# Changing a nanobody against an IPExxxVDY family protein

Target, an IPExxxVDY family protein from Flavobacteriaceae: MIQFDMCESLIILDQSKNGILTFCNRSKLFQLIFNNLCFELYEWELDAFKEYIHQLDASYWEKQLKHWSQQRKIPISVGKKHFIVLVNKEELIEIKQLLRYEKLQPELIGYHDIDYTFIEN

Starting nanobody, numbered sequentially along its chain: QVQLQESGGGLVQAGDSLRLSCTTSGSLSSLKLVGWFRQAPGEEREFGASIYGGTITNYADSVKGRFTISRDNAKNTVYLQMNSLKAEDTAVYYCAAALRFGFGRPEDFDYWGQGTQVTVSS

Predicted complex (target, then binder):
Amino acid sequence: MIQFDMCESLIILDQSKNGILTFCNRSKLFQLIFNNLCFELYEWELDAFKEYIHQLDASYWEKQLKHWSQQRKIPISVGKKHFIVLVNKEELIEIKQLLRYEKLQPELIGYHDIDYTFIEN
Amino acid sequence: QVQLQESGGGLVQAGDSLRLSCTTSGSLSSLKLVGWFRQAPGEEREFGASIYGGTITNYADSVKGRFTISRDNAKNTVYLQMNSLKAEDTAVYYCAAALRFGFGRPEDFDYWGQGTQVTVSS
């Protein structure tokens, strides 16, 4: 049974041309959706993925695979599902931007200091 | 085929520290993801900590700030430093490893040790 649509308190943390990052307050899971991919991750899994993505060397892979006819040459390991996601450099940059959401915003504002009508700047 | 062997478990009192070691039969540098899981009787195996490469560490909330994972590729050894131990840390601790990045779920790991018992008395 797929539970994507059952989150009553879904929060959009960031959005891009091809992706969206959300948080479900009920399940405490983040959803990173990019094109046809959806990752459901606990915060600590998302933090690890963020660091992994930032360490990927796009130039290395583009050079190693320069003779491939495929346009997506940068492999992203996504766990033991025997599944490698291939992206191009522009997509990698977009994923990096989605993963730069300000998770410190709760600490700077404090969940206990907000009635969730959010502070206007 | 890589083999993992944990050591350093035992009986300690709450508040004590304990350091677990995991030695590999092959080159640790080829095992990009290494982690520690734990399992209390009657419960599912629970993620504790992982390290990807030399720098990307990850911890379950229940151990964050108290446990530190590290690796020494020259000694083919992974460590788990456990400080401020609590009775709820009592479990069999398993070392696990994989060739590529993963999210710290059991199915992300290719190789598993036999486990070492850690018992924390109050």

Every structure and outcome described here was predicted by computer, and none was measured in an experiment.

Candidate 1. The first changes were Y59W in the binder's CDR2 and G104S in CDR3. Y59 had only grazed target W44, and G104 had no lasting contact. The pair was predicted to strengthen binding, and this became the parent sequence for the next changes. W59 remained marginal, while S104 lay against target E45 and hydrogen-bonded to it through its own backbone. That new contact was the likelier source of the gain, although neither change was tested alone.

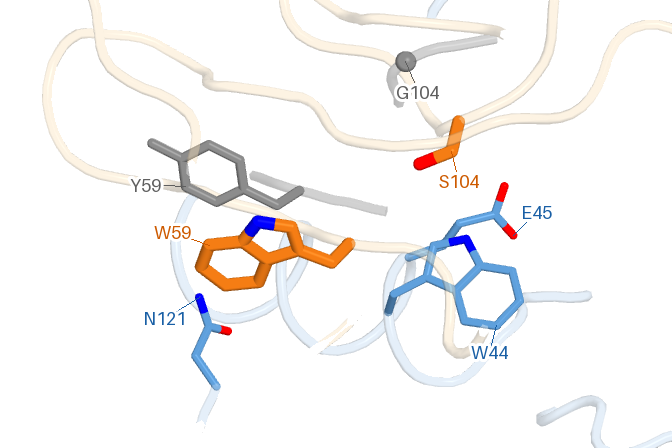
G104S and Y59W near target W44, E45 and N121, with old side chains in gray, new ones in orange and target residues in blue. These views use one predicted model apiece and draw its polar contacts as dashes; the text counts only contacts that most of the models share.

Candidate 2. F101L, G102A and D110T all fell in CDR3. Binder F101 had nestled against target A48, F49, Y52 and S77, with backbone hydrogen bonds to S77 and G79. G102 had skimmed target V78 and G79, and D110 had formed a salt bridge with target K81. Predicted binding was far weaker, and the changes were dropped. No reliable binding position emerged. Leucine is hydrophobic but lacks a broad, flat ring, so it may have fitted poorly, though losing the salt bridge could also have mattered.

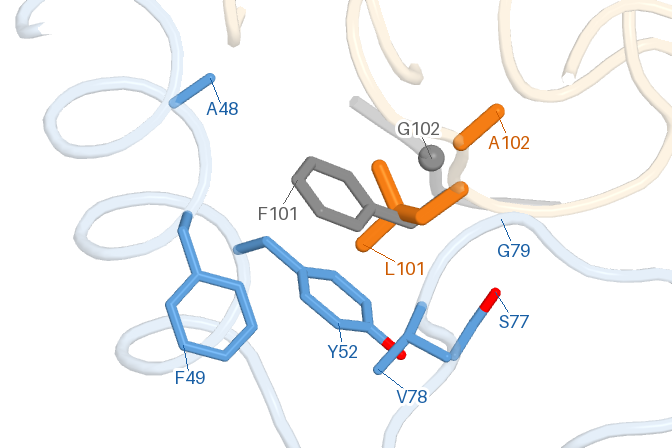
F101L and G102A, laid onto the parent's pose, near target A48, F49, Y52 and S77 to G79.

Candidate 3. N58D, F101I and R105K altered three well-connected binder residues. N58 had touched target W44 and A48 and hydrogen-bonded to the W44 backbone. F101 had sat by target F49 and Y52, while R105 had bonded to the target's E40 backbone and paired with E45. The set was predicted to be severely damaging and was discarded. The complex could not be placed with confidence. Aspartate brought negative charge to an acidic helix, isoleucine removed the ring, and lysine offered fewer hydrogen-bond donors than arginine, so any of them could have contributed.

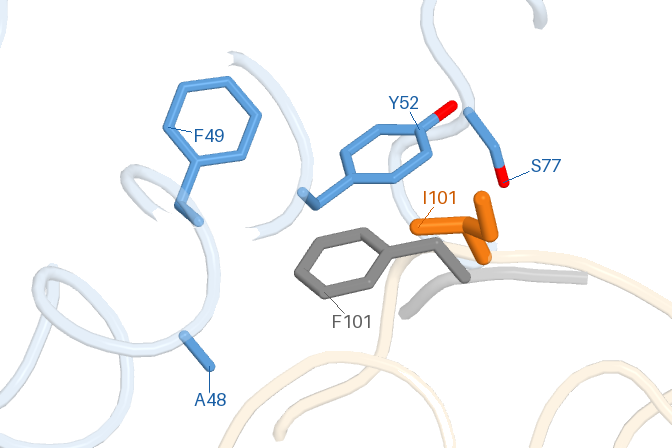
F101I, laid onto the parent's pose, near target A48, F49, Y52 and S77.

Candidate 4. G54E and L99P changed binder positions with no persistent target contact, and W59Y restored the original tyrosine at the fringe of target W44. This candidate was predicted to bind more tightly and became the parent sequence. None of the three gained a contact, and the binder actually lost R100's touch on target S77 and D110's salt bridge with K81. The contacts did not explain the gain, though proline might have stiffened the base of CDR3.

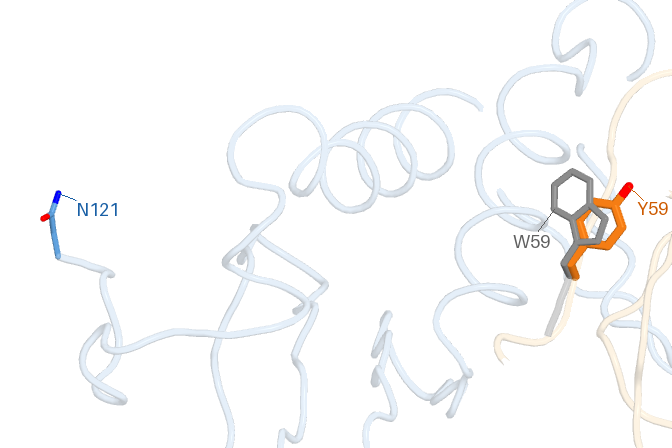
W59Y near target N121.

Candidate 5. N58H replaced the binder asparagine that had bonded to the target's W44 backbone, and G102A added a methyl group close to target G79. The prediction was for weaker binding, so the parent sequence stayed. H58 rested against target D47 and A48 without a hydrogen bond, and A102 remained peripheral. Binder S104 gained contact with target W44, but D61 lost it, T55 lost its bond to target Q55, and I56 left target Y52. The larger histidine may have unsettled its CDR2 neighbors.

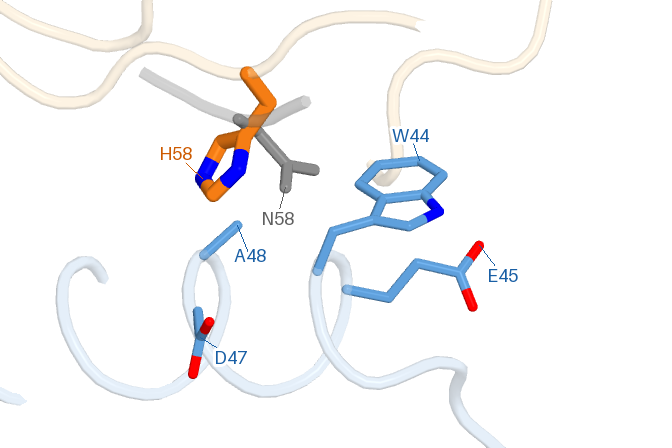
N58H near target W44, E45, D47 and A48.

Candidate 6. N58H and G102A were tried again, now with I56S. Binder I56 had lain along the target helix, touching A48, E51, Y52 and Q55. Together the three were predicted to be advantageous, and all were carried forward. Both S56 and H58 hydrogen-bonded to target E51, and binder D108 reached target K80, although T55's bond to target Q55 and S104's to W44 were lost. Only I56S separated this from candidate 5, so serine made the difference in this setting. It probably let histidine reach E51 while supplying a second donor itself.

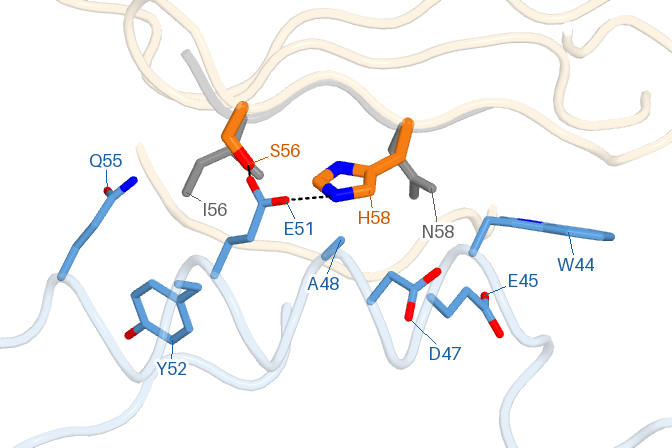
N58H and I56S near target W44, D47, A48, E51, Y52 and Q55.

Candidate 7. Next came R100S, F101M and S104N in CDR3. Binder R100 had leaned on target G79 and K81, F101 had contacted target A48, F49, Y52 and S77, and S104 had met target E45. Binding was predicted to weaken sharply, and nothing was kept. With no dependable pose, new contacts could not be read. Flexible methionine may have been a poor substitute for a rigid ring, but the other changes clouded that inference.

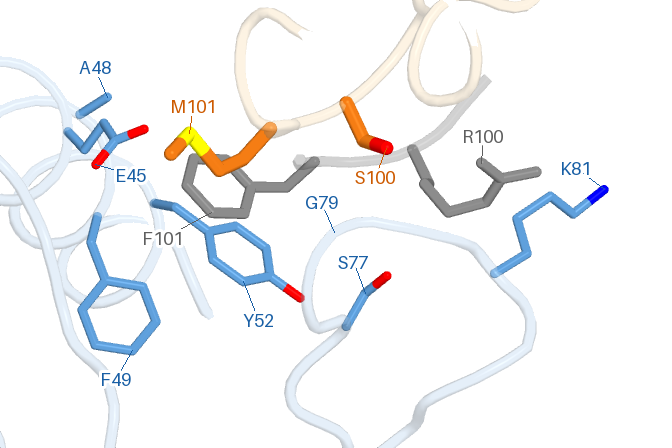
F101M and R100S near target A48, F49, Y52, S77, G79 and K81.

Candidate 8. Y59I and E107Q changed binder residues that had only brushed target W44 and K80, respectively, while F101S changed the ring beside target F49 and Y52. The candidate was predicted to bind far more weakly and was set aside. Its placement on the target was uncertain. F101S was the main suspect, because a small polar side chain would leave that hydrophobic surface largely uncovered.

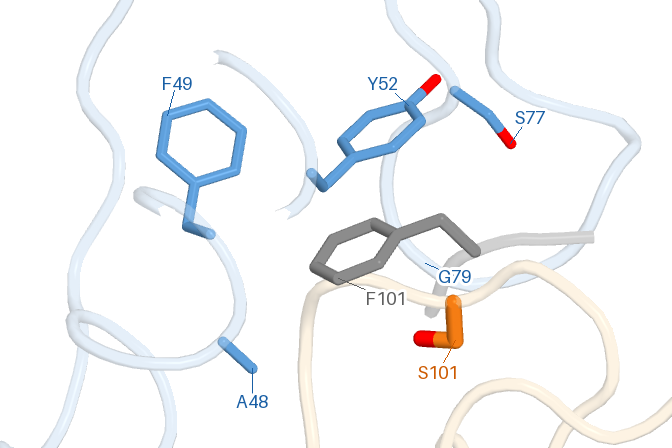
F101S near target A48, F49, Y52, S77 and G79.

Candidate 9. H58N and A102G restored two starting residues, alongside R100Y. Binder H58 had bonded to target E51, R100 had touched target G79 and K81, and A102 had just reached G79. The predicted effect was strongly damaging, leaving the parent sequence in place. No convincing complex formed. N58 and G102 had been acceptable alongside I56, so either they suited the S56 background less well or tyrosine fitted badly at position 100.

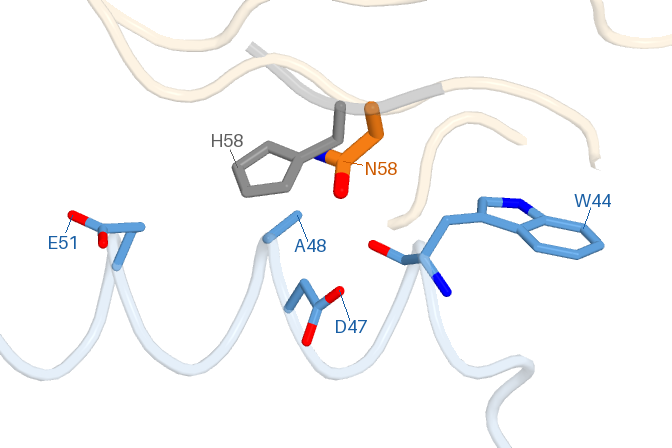
H58N near target W44, D47, A48 and E51.

Candidate 10. S56D replaced the binder serine bonded to target E51, and R100T shortened the side chain lying on target G79 and K81. These changes were predicted to weaken binding and were not retained. T100 touched target S77 instead. D56 found a hydrogen bond to target Q55, but its negative charge sat close to that of E51. Trading a hydrogen bond to E51 for repulsion was a plausible cause of the loss.

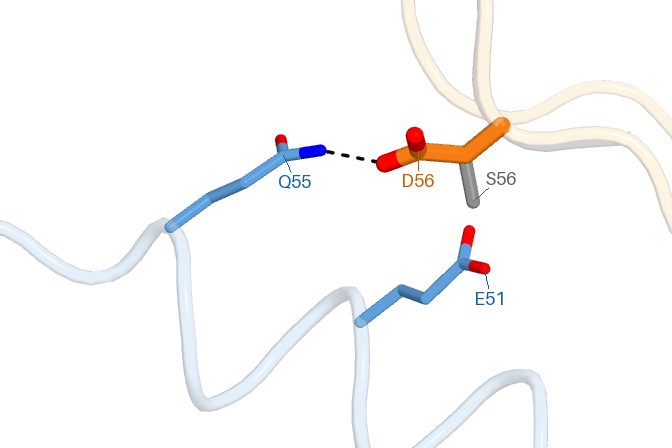
S56D near target E51 and Q55.

Candidate 11. S56N, R100K and D108R were combined. Binder S56 had bonded to target E51, R100 had contacted target G79 and K81, and D108 had touched G79 and formed a salt bridge with target K80. Much weaker binding was predicted, and the parent sequence stood. The binder had no trustworthy pose. Arginine at 108 would have faced a lysine-bearing loop with like charge, and asparagine may have crowded position 56, but the effects could not be separated.

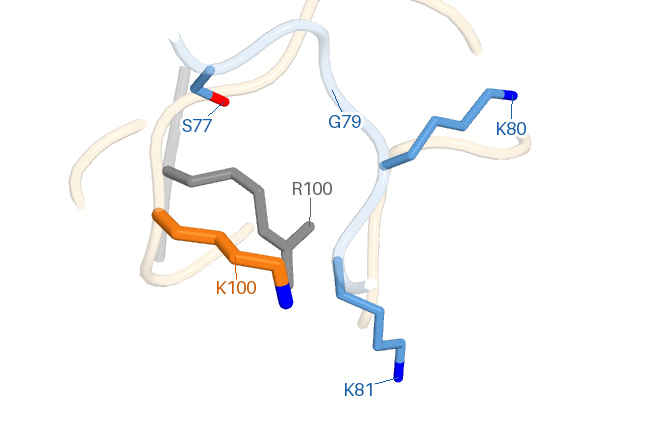
R100K, laid onto the parent's pose, near target S77, G79, K80 and K81.

Candidate 12. F101Y added a hydroxyl to the binder ring beside target F49 and Y52, A102T enlarged the residue near target G79, and D108H replaced the partner of target K80. The combination was predicted to be damaging and was dropped. The pose survived, however, with Y101 bonding to the target's F49 backbone and T102 to the backbone at V78 and G79. Binder E107 gained contact with K80, but the salt bridge disappeared, as did S104's contacts with target E45. The added hydrogen bonds apparently failed to offset a shift in CDR3.

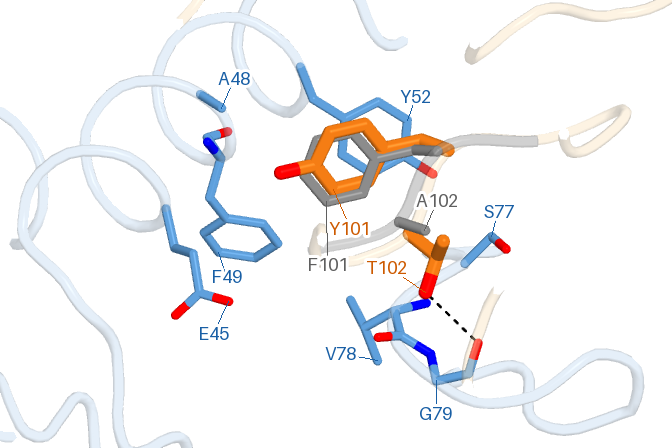
F101Y and A102T near target E45, A48, F49, Y52 and S77 to G79.

Candidate 13. H58K, F103E and S104N spanned both loops. Binder H58 had bonded to target E51, F103 had lain among target F39, L41, E45, F49 and V78, and S104 had bonded to E45. The set was predicted to weaken binding greatly and was rejected. No credible binding arrangement remained. F103E was the likeliest cause, since it would put a negative charge in a mostly hydrophobic pocket, next to another glutamate.

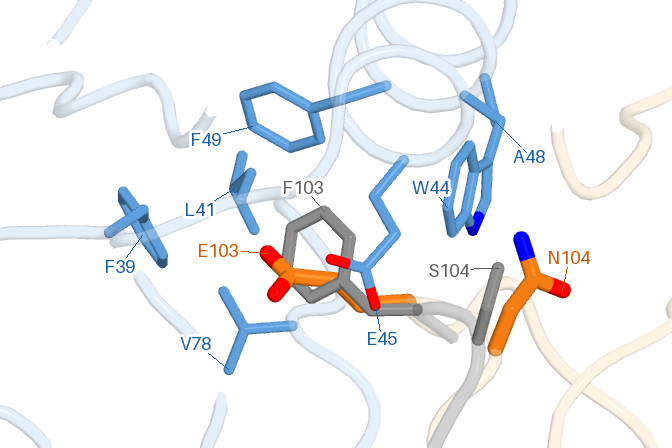
F103E and S104N, laid onto the parent's pose, near target F39, L41, E45, F49 and V78.

Candidate 14. H58N and R100Y returned, this time with S104G. The old binder residues had contacted target E51 and its neighbors, G79 and K81, and E45, respectively. This candidate was predicted to bind much more weakly and was not adopted. Its pose was unresolved. It shared H58N and R100Y with candidate 9 while keeping A102, which pointed toward one or both shared changes without distinguishing them.

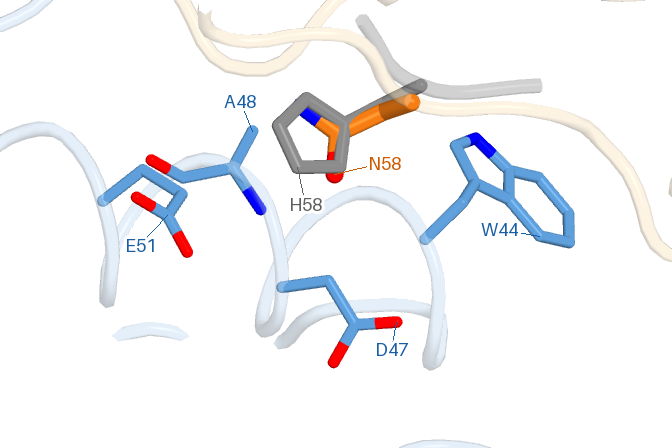
H58N beside target W44, D47, A48 and E51.

Candidate 15. R100G, F101L and D110N altered CDR3. Binder R100 had met target G79 and K81, F101 had rested by target F49 and Y52, and D110 had touched K81. A large loss of binding was predicted, so the parent sequence remained. Again the binder could not be positioned reliably. Every candidate with a nonaromatic residue at 101 had behaved this way, suggesting a need for the ring, although each carried other changes.

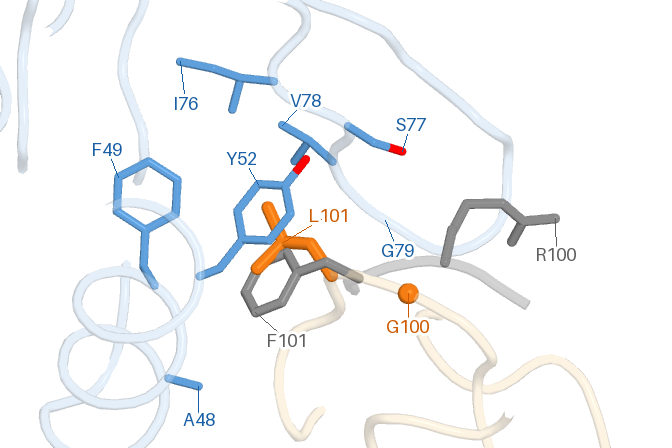
F101L and R100G near target A48, F49, Y52 and I76 to G79.

Candidate 16. Y59W, R100D and D108G were made together. Binder Y59 had grazed target W44, R100 had lain on target G79 and K81, and D108 had paired with target K80. The changes were predicted to strengthen binding and were kept. W59 stayed marginal, D100 touched target S77, G108 only skimmed G79 and K80, and binder R105 gained contact with target Y42. Swapping arginine for aspartate may have suited the nearby lysines, but no new salt bridge appeared, and charge alone could not account for all the results at position 100.

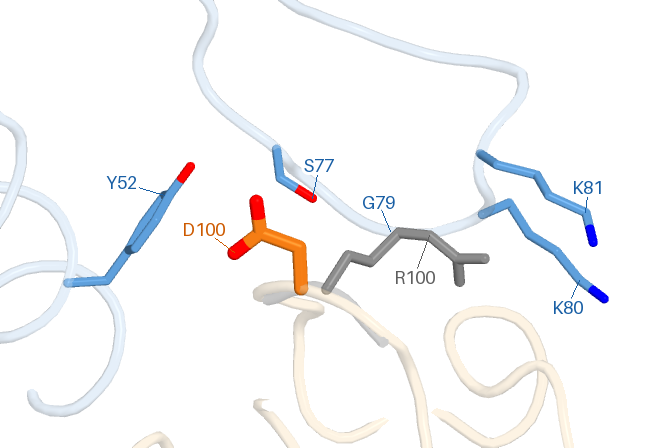
R100D near target Y52, S77, G79, K80 and K81.

Candidate 16 was the best design overall, with a confidently modelled interface and far tighter predicted binding than the start. It carried G54E, I56S, N58H, Y59W, L99P, R100D, G102A, G104S and D108G.

Final sequence: QVQLQESGGGLVQAGDSLRLSCTTSGSLSSLKLVGWFRQAPGEEREFGASIYGETSTHWADSVKGRFTISRDNAKNTVYLQMNSLKAEDTAVYYCAAAPDFAFSRPEGFDYWGQGTQVTVSS

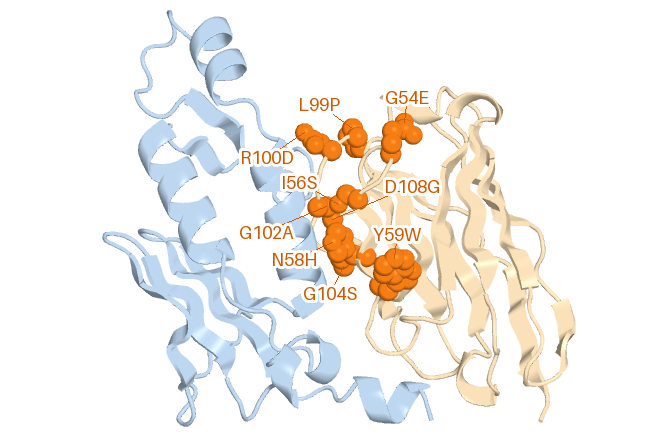
The final complex, with the target in pale blue, the binder in pale orange and side chains that differ from the start as orange spheres.

The predictions favored a binder with two aromatic anchors in CDR3. F101 covered target A48, F49 and Y52 while its backbone bonded to S77 and G79, and F103 occupied the pocket formed by target F39, L41, F49 and V78. Beside them, binder S104 and R105 held target E45, with the arginine also bonding to the E40 backbone.

Along the acidic target helix, the predictions favored hydrogen-bond donors, specifically a small serine at binder position 56 together with histidine at 58, both directed at target E51. Binder Y52 rested against target Y52 and Q55, and framework residues F47, A60 and D61 covered target W44. Position 59 accepted either tyrosine or tryptophan, and the salt bridges to target K80 and K81 appeared dispensable.

The predictions disfavored candidates with a nonaromatic residue at binder position 101, an acid at 56, 58 or 103, or arginine at 108 facing target K80. Because changes always came in groups, these preferences were inferences from combinations, and each may depend on the neighboring residues.